Researcher: The target is an NAD(P)-binding domain-containing protein from Mucoromycotina.

Target sequence: MKLLIFGATGPTGLEITRKALSEGHQVNVMVRSPDKLHDDIKGKVNVFHGDLTDESTMLSSMDGVHAVISALGPLVGRHPAGLPVTNGYRLMMDCMRQKGIRRLLALSTPSVADKENDRWSFWTALGPYAVMPFHNSYKDIVAAGELIQKQNDIDWTLYRVGSLQNSDNETGKLKANYAGDAGVFIYRKDIAKFCIDEVVANNWVHKLPILSSS

Starting minibinder: MKMTLEEFADDLIDAFINSDDYSKVAEKAKKVLKENNYDDKEEVPKEFAKAIAKFFESIVDDDDGDDDDKVVKYAKMVLKIIEILEEYFKSR

The two are predicted to dock like this:
Amino acid sequence: MKLLIFGATGPTGLEITRKALSEGHQVNVMVRSPDKLHDDIKGKVNVFHGDLTDESTMLSSMDGVHAVISALGPLVGRHPAGLPVTNGYRLMMDCMRQKGIRRLLALSTPSVADKENDRWSFWTALGPYAVMPFHNSYKDIVAAGELIQKQNDIDWTLYRVGSLQNSDNETGKLKANYAGDAGVFIYRKDIAKFCIDEVVANNWVHKLPILSSS
Amino acid sequence: MKMTLEEFADDLIDAFINSDDYSKVAEKAKKVLKENNYDDKEEVPKEFAKAIAKFFESIVDDDDGDDDDKVVKYAKMVLKIIEILEEYFKSR
């Protein structure tokens, strides 16, 4: 496939990009800071330099693309007001429509609840306190989840991740399920495995799995 | 030795705040959980929510409340507490 990846300069997006390349996919990346791309992927991906407001670059990055995978998450520290990630997804989905692209995998957190399938857990009970100091980030991630879920003409999956493990080289047994049944942490390489398997399998279209490693 | 759940929640948060080694704090917490056999899935999150909120209020009142290191440490602490409690109740 030809894949477009957002967030490839971050540690999760890097692992998704590596997994995509290792499985023989062609990869476009759209990044604000190309200099931050890891050296082992720079020569292997098509780089589009722009931010989430740059419609012309975003449209160009989507030429011949079969699916979009976003690892855009809440920013640690000072997240600007005004919902920049949500607005970025709005433009992204508009560009996808113009290019005839339906498949979107978007990174989320358990703060975006699945009211039908989530059961009570310590994540649902205490999770809001973990994000309380990140008020603008919390607002943005929730707004983005609500926006994406309303798009019936986009084949979206909101893959929710909670606690990331510190080791970038570890893998475990990947699970995709809901609050109450999900584990607590996830390895970045298992996120990458989910994304690249799911973009082919389409098992979680219009669903919000929580990813965990065991 | 039985601690009240309120005492445990407050003590655990203090231990995380004052520690550079979250693994040691987590191991002590797991031991306290086993020794006291807390089993009330409604009261445990209530008491931890109270203790977390109390500590969050202390961060907000500090003029240095914009310190990214304090905010990141707070978030990591809360996520670790969730992990400990999930593992404990799943093992029962």

Modeller: The structures and binding effects are predictions, not measurements, and may be mistaken.

Researcher: The first candidate makes the binder mutations D66N and L79Y. D66, in a loop, grazes the target's R78, while L79 in helix 4 rests on its W123 and A130. What happens?

Modeller: The model finds it far more likely to bind, so it becomes the running best. Y79 keeps leucine's partners and reaches the target's G162, S163 and V184, while N66 brushes G77, R78 and F134. The binder shifts, bringing its K46 and A49 onto the target's W120. Tyrosine's larger ring plausibly covers surface that leucine leaves open, though the two mutations aren't separated.

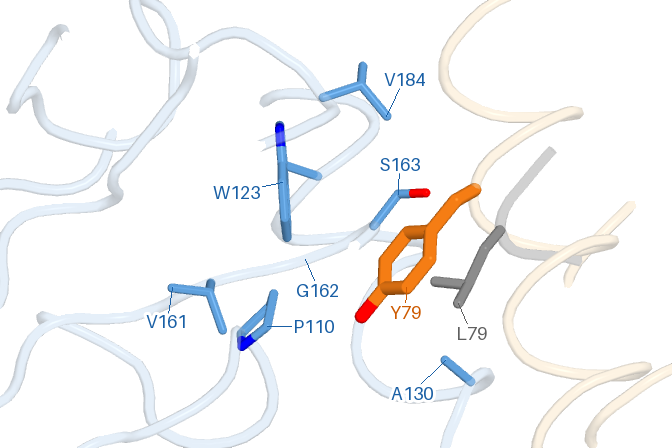
L79Y near W123, A130, G162, S163 and V184, with the old side chain gray, the new one orange and target residues blue. Each close-up shows one of several predicted models, with close polar atoms joined by dashes; only those that persist from model to model count as bonds in the text.

Researcher: With both carried forward, what about E57K and N66E? E57 in helix 3 hydrogen-bonds to the target's Y129, and N66 has those light loop contacts.

Modeller: Binding is predicted to be far less likely. K57 still lies against Y129 but loses the hydrogen bond, and E66 only skims the target's R78, despite their opposite charges. The lost bond may explain part of the drop.

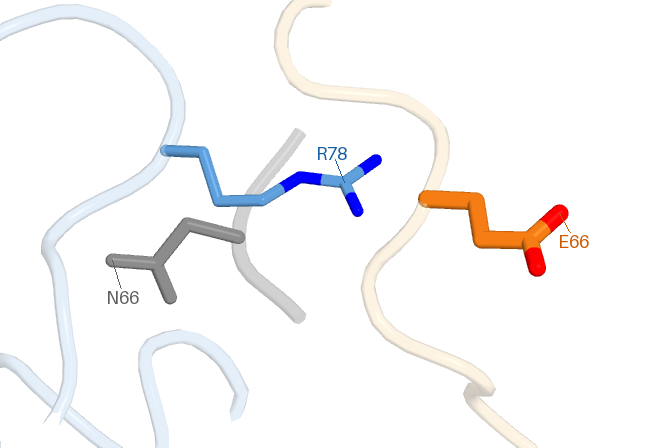
N66E beside the target's R78, with the old binder laid onto the new pose.

Researcher: Next come F48A in helix 3, and V78A and E86M in helix 4. F48 grazes the target's F122, V78 sits on Y129 and A130, and E86 touches F122 and hydrogen-bonds to its backbone.

Modeller: This candidate is less likely to bind, by the model. The pose shifts, A48 has no stable contact, and A78 keeps valine's partners with a smaller side chain. M86 meets the target's F122, W123 and V184 without the hydrogen bond. Its added contact may not make up for the bulk removed elsewhere.

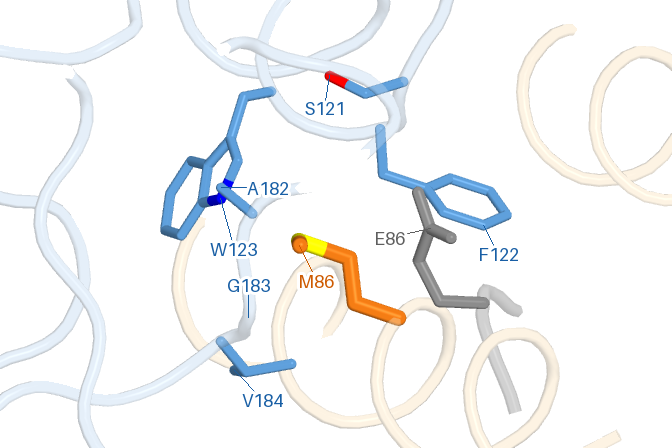
E86M near the target's F122, W123 and V184.

Researcher: What about Y79Q with E86Y? Y79 spans the target's W123, A130, G162, S163 and V184, and E86 holds on to F122.

Modeller: The prediction makes binding far less likely. In a shifted pose, Q79 hydrogen-bonds to S163 but gives up the ring's packing, and Y86 leaves F122 for the target's G183, V184 and F185. The binder's D68 gains a salt bridge to the target's R78, yet the new polar contacts seem a poor trade for broad packing.

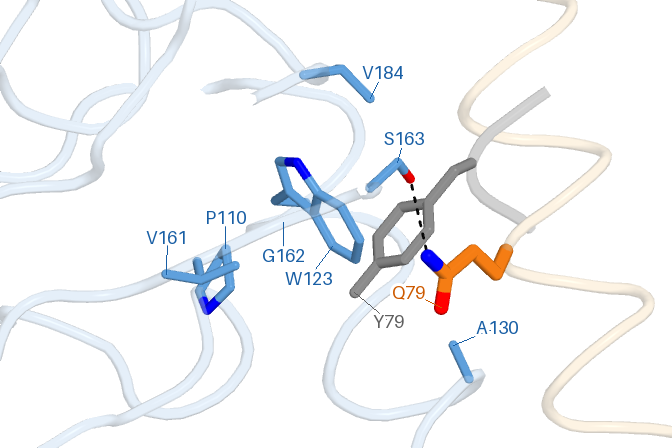
Y79Q among the target's W123, A130, S163 and V184.

Researcher: Now take I59L and D61M in helix 3, with I82V in helix 4. I59 touches the target's P133, D61 has no regular partner, and I82 lies on F122 and L126.

Modeller: The modelled chance of binding is about the same, so the running best stays. L59 loses contact, M61 picks up the target's P133 and F134, and V82 meets F122, W123 and L126. Valine preserves the branched, nonpolar character that seems to suit this patch, though gains and losses may be cancelling.

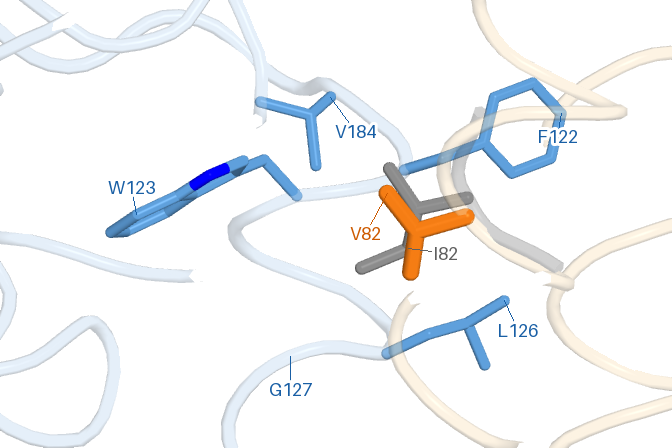
I82V against the target's F122, W123 and L126.

Researcher: How do P45D, K70F and V78N fare? P45 in helix 3 rests on the target's W120 and F122. In helix 4, K70 makes no lasting contact and V78 meets the target's Y129 and A130.

Modeller: They leave the binder far less likely to bind, by the model, which cannot place it reliably. With no new contacts to read, I can only infer that aspartate and asparagine, which prefer water or hydrogen-bond partners, suit these largely nonpolar surfaces poorly.

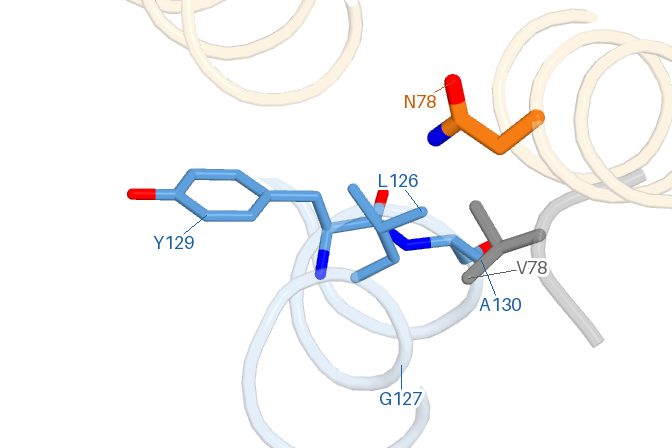
V78N near the target's L126, Y129 and A130.

Researcher: And P45A, N66D and L85Y? P45 contacts the target's W120 and F122, N66 brushes G77, R78 and F134, and L85 in helix 4 leans on F122.

Modeller: Binding is computed to be far less likely, and no dependable pose emerges. Shrinking one side chain and enlarging another could spoil the fit around F122, but I can't separate that from restoring the loop's aspartate.

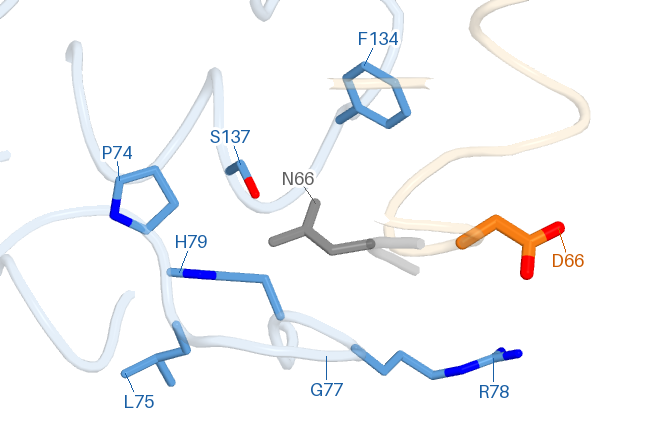
N66D near the target's G77, R78 and F134, with the variant laid onto the earlier design's pose.

Researcher: Suppose the mutations are Y79A and E86L. The tyrosine covers the target's patch around A130 and V184, and the glutamate bonds to F122's backbone.

Modeller: That candidate is predicted to be far less likely to bind, and its placement is uncertain. Alanine lacks the ring's reach, and leucine's side chain cannot hydrogen-bond, so either loss could contribute.

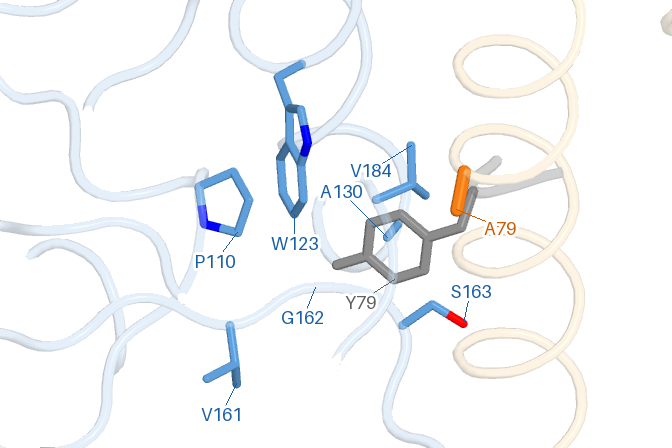
Y79A near the target's A130, G162, S163 and V184, with the variant laid onto the earlier design's pose.

Researcher: What of I59M and I82E? The first isoleucine touches the target's P133, the second its F122 and L126.

Modeller: The model rates binding far less likely and settles on no trustworthy arrangement. I suspect the cost of burying a charge among nonpolar side chains at position 82, although I59M comes along with it.

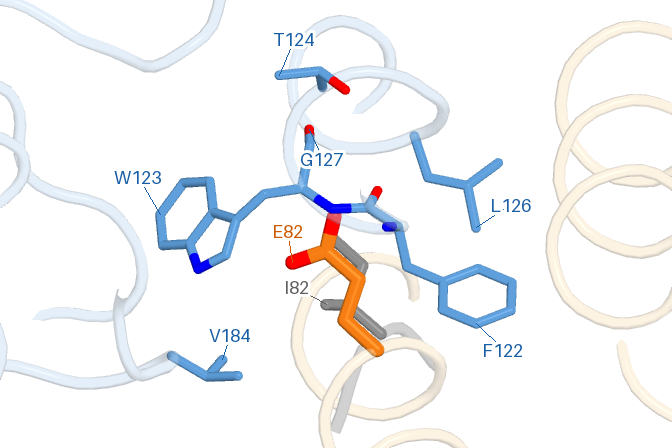
I82E near the target's F122, W123 and L126, with the variant laid onto the earlier design's pose.

Researcher: Consider V71A, V72L and E86Q, all in helix 4. V71 touches the target's F134, V72 has no consistent partner, and E86 has its packing and hydrogen bond with F122.

Modeller: This one is more likely to bind, by the model, and becomes the running best. Both A71 and L72 meet F134, perhaps because leucine reaches farther than valine. Q86 stays against F122 without the hydrogen bond, so that bond appears dispensable here. The binder's D68 and A75 also gain packing on the target's G77 and A130, respectively. No single mutation can claim the credit.

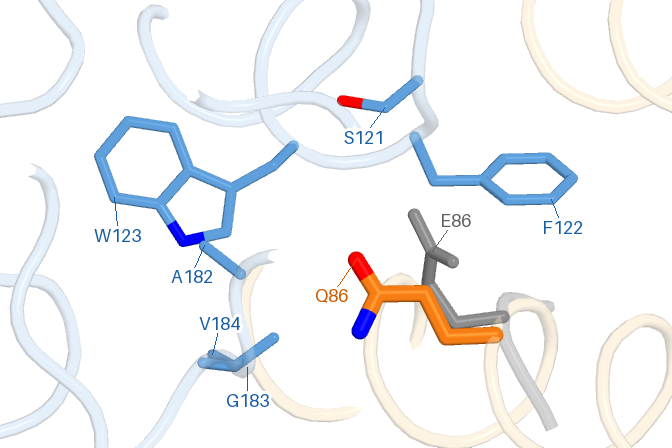
E86Q beside the target's F122, W123 and V184.

Researcher: Keeping those three, what do I82F and F89W in helix 4 do? I82 now contacts the target's F122, W123, L126 and V184, and F89 touches F122.

Modeller: They make binding far less likely in the prediction. F82 trades L126 for G127, and W89 remains on F122. The binder's E57 and D68 lose their hydrogen bonds to the target's Y129 and G77 backbone. The bigger rings may crowd this patch and disturb the fit farther away.

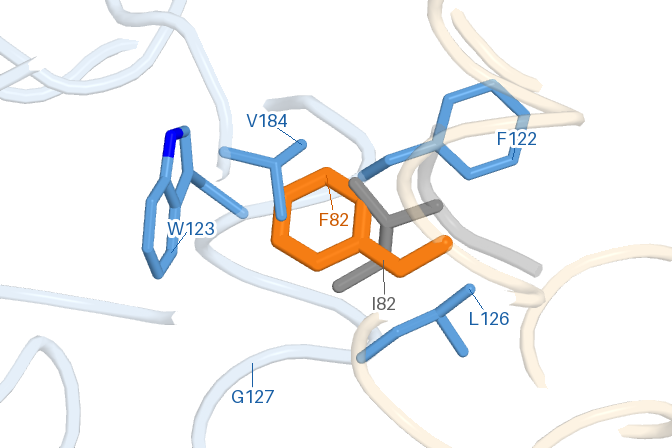
I82F among the target's F122, W123, L126, G127 and V184.

Researcher: What about A15D in helix 1 and V25L in helix 2? Neither original residue has a lasting target contact.

Modeller: The candidate comes out less likely to bind in the model. Neither new residue engages the target, yet the binder's D68 loses G77 and its A75 loses A130. An effect through the binder's own fold is possible, but the contacts don't establish a cause.

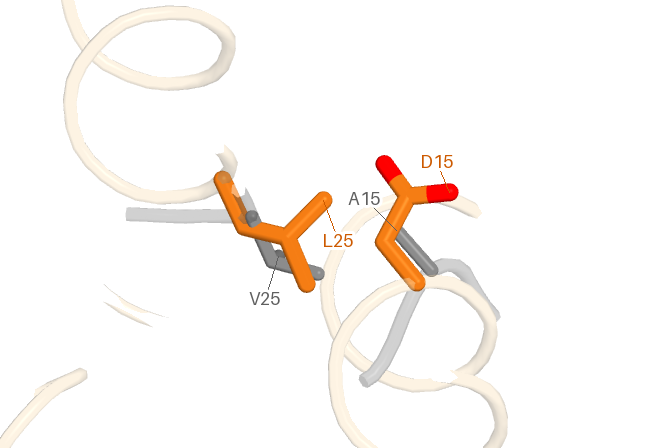
A15D and V25L, with no target residue close enough to be drawn.

Researcher: And E42R in a loop, with I59Y and V60R in helix 3? None of these positions consistently touches the target in the running best.

Modeller: Predicted binding becomes less likely. The replacements also stay out of contact. The binder's F56 gains the target's L126, while D68 loses its hydrogen bond to the target's G77. These indirect changes offer no clear explanation.

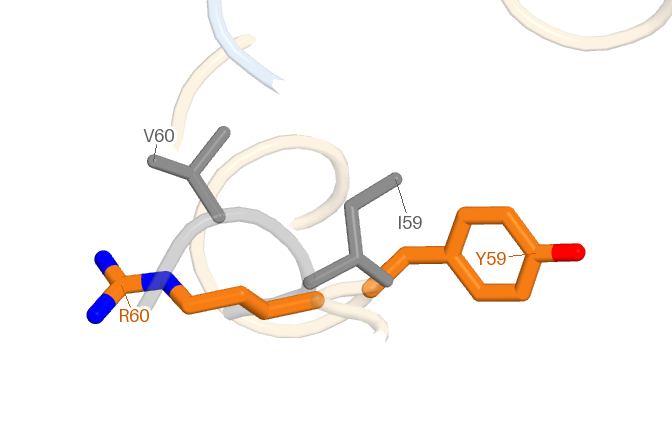
V60R and I59Y, with the old binder laid onto the new pose and no target residue close enough to be drawn.

Researcher: Next are A53W, D64S and Y79L. A53 in helix 3 sits against the target's Y129, D64 is a loop residue without a steady partner, and Y79 covers the target's A130, G162, S163 and V184.

Modeller: By the model, this is far less likely to bind, with no reliable pose. Tryptophan may not fit where alanine does, and leucine probably surrenders tyrosine's reach. The starting design does find a pose with L79, so that reversal may not be the whole cause.

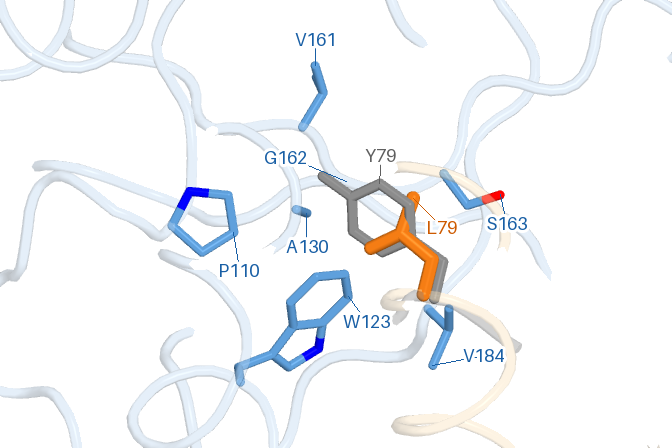
Y79L near the target's A130, G162, S163 and V184.

Researcher: What happens with G65K and I81Y? G65 is in a loop with no regular target contact, and I81 in helix 4 grazes the target's L126.

Modeller: The model judges it less likely to bind. K65 reaches the target's F134, Y81 has no stable partner, and the binder's D68 moves from the target's G77 to R78. Replacing flexible glycine may reshape the loop, though I81Y could matter too.

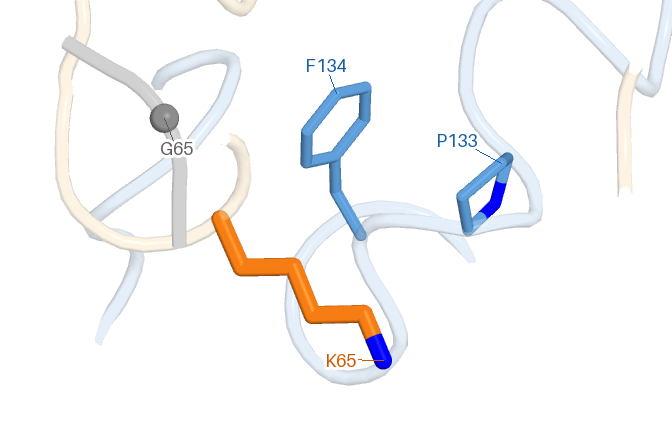
G65K near the target's P133 and F134, with the old binder laid onto the new pose.

Researcher: Which design is best overall?

Modeller: The one carrying D66N, V71A, V72L, L79Y and E86Q. It is predicted to be far more likely to bind than the start, with a confidently modelled interface.

Final sequence: MKMTLEEFADDLIDAFINSDDYSKVAEKAKKVLKENNYDDKEEVPKEFAKAIAKFFESIVDDDDGNDDDKALKYAKMVYKIIEILQEYFKSR

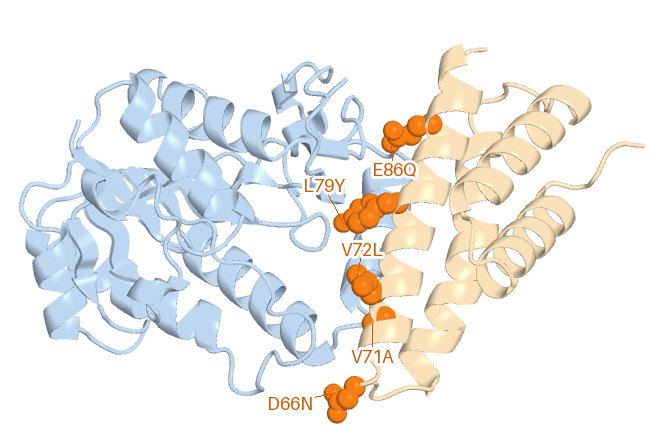
The whole final complex, with the target pale blue, the binder pale orange and side chains that differ from the start as orange spheres.

Researcher: So what does this target want from a binder?

Modeller: The predictions favor closely fitted, mostly nonpolar packing from helices 3 and 4, though combined mutations make each position's role an inference. They favor tyrosine at 79, reaching the target's G162, S163 and V184, and branched aliphatic residues at 78 and 82, against its helix from F122 to A130. The binder's P45, A49, L85, Q86 and F89 surround the target's F122, while a small residue at 71 and leucine at 72 meet F134. Alanine at 53 fits against the target's Y129, and the binder's E57 and D68 supply hydrogen bonds to Y129 and the G77 backbone.

The predictions disfavor candidates with charged or polar side chains at 45, 78 or 82, large rings at 53 or 82, lysine at 57, or no ring at 79. Extra contacts alone don't ensure a better prediction, and even mutations away from the interface can worsen it.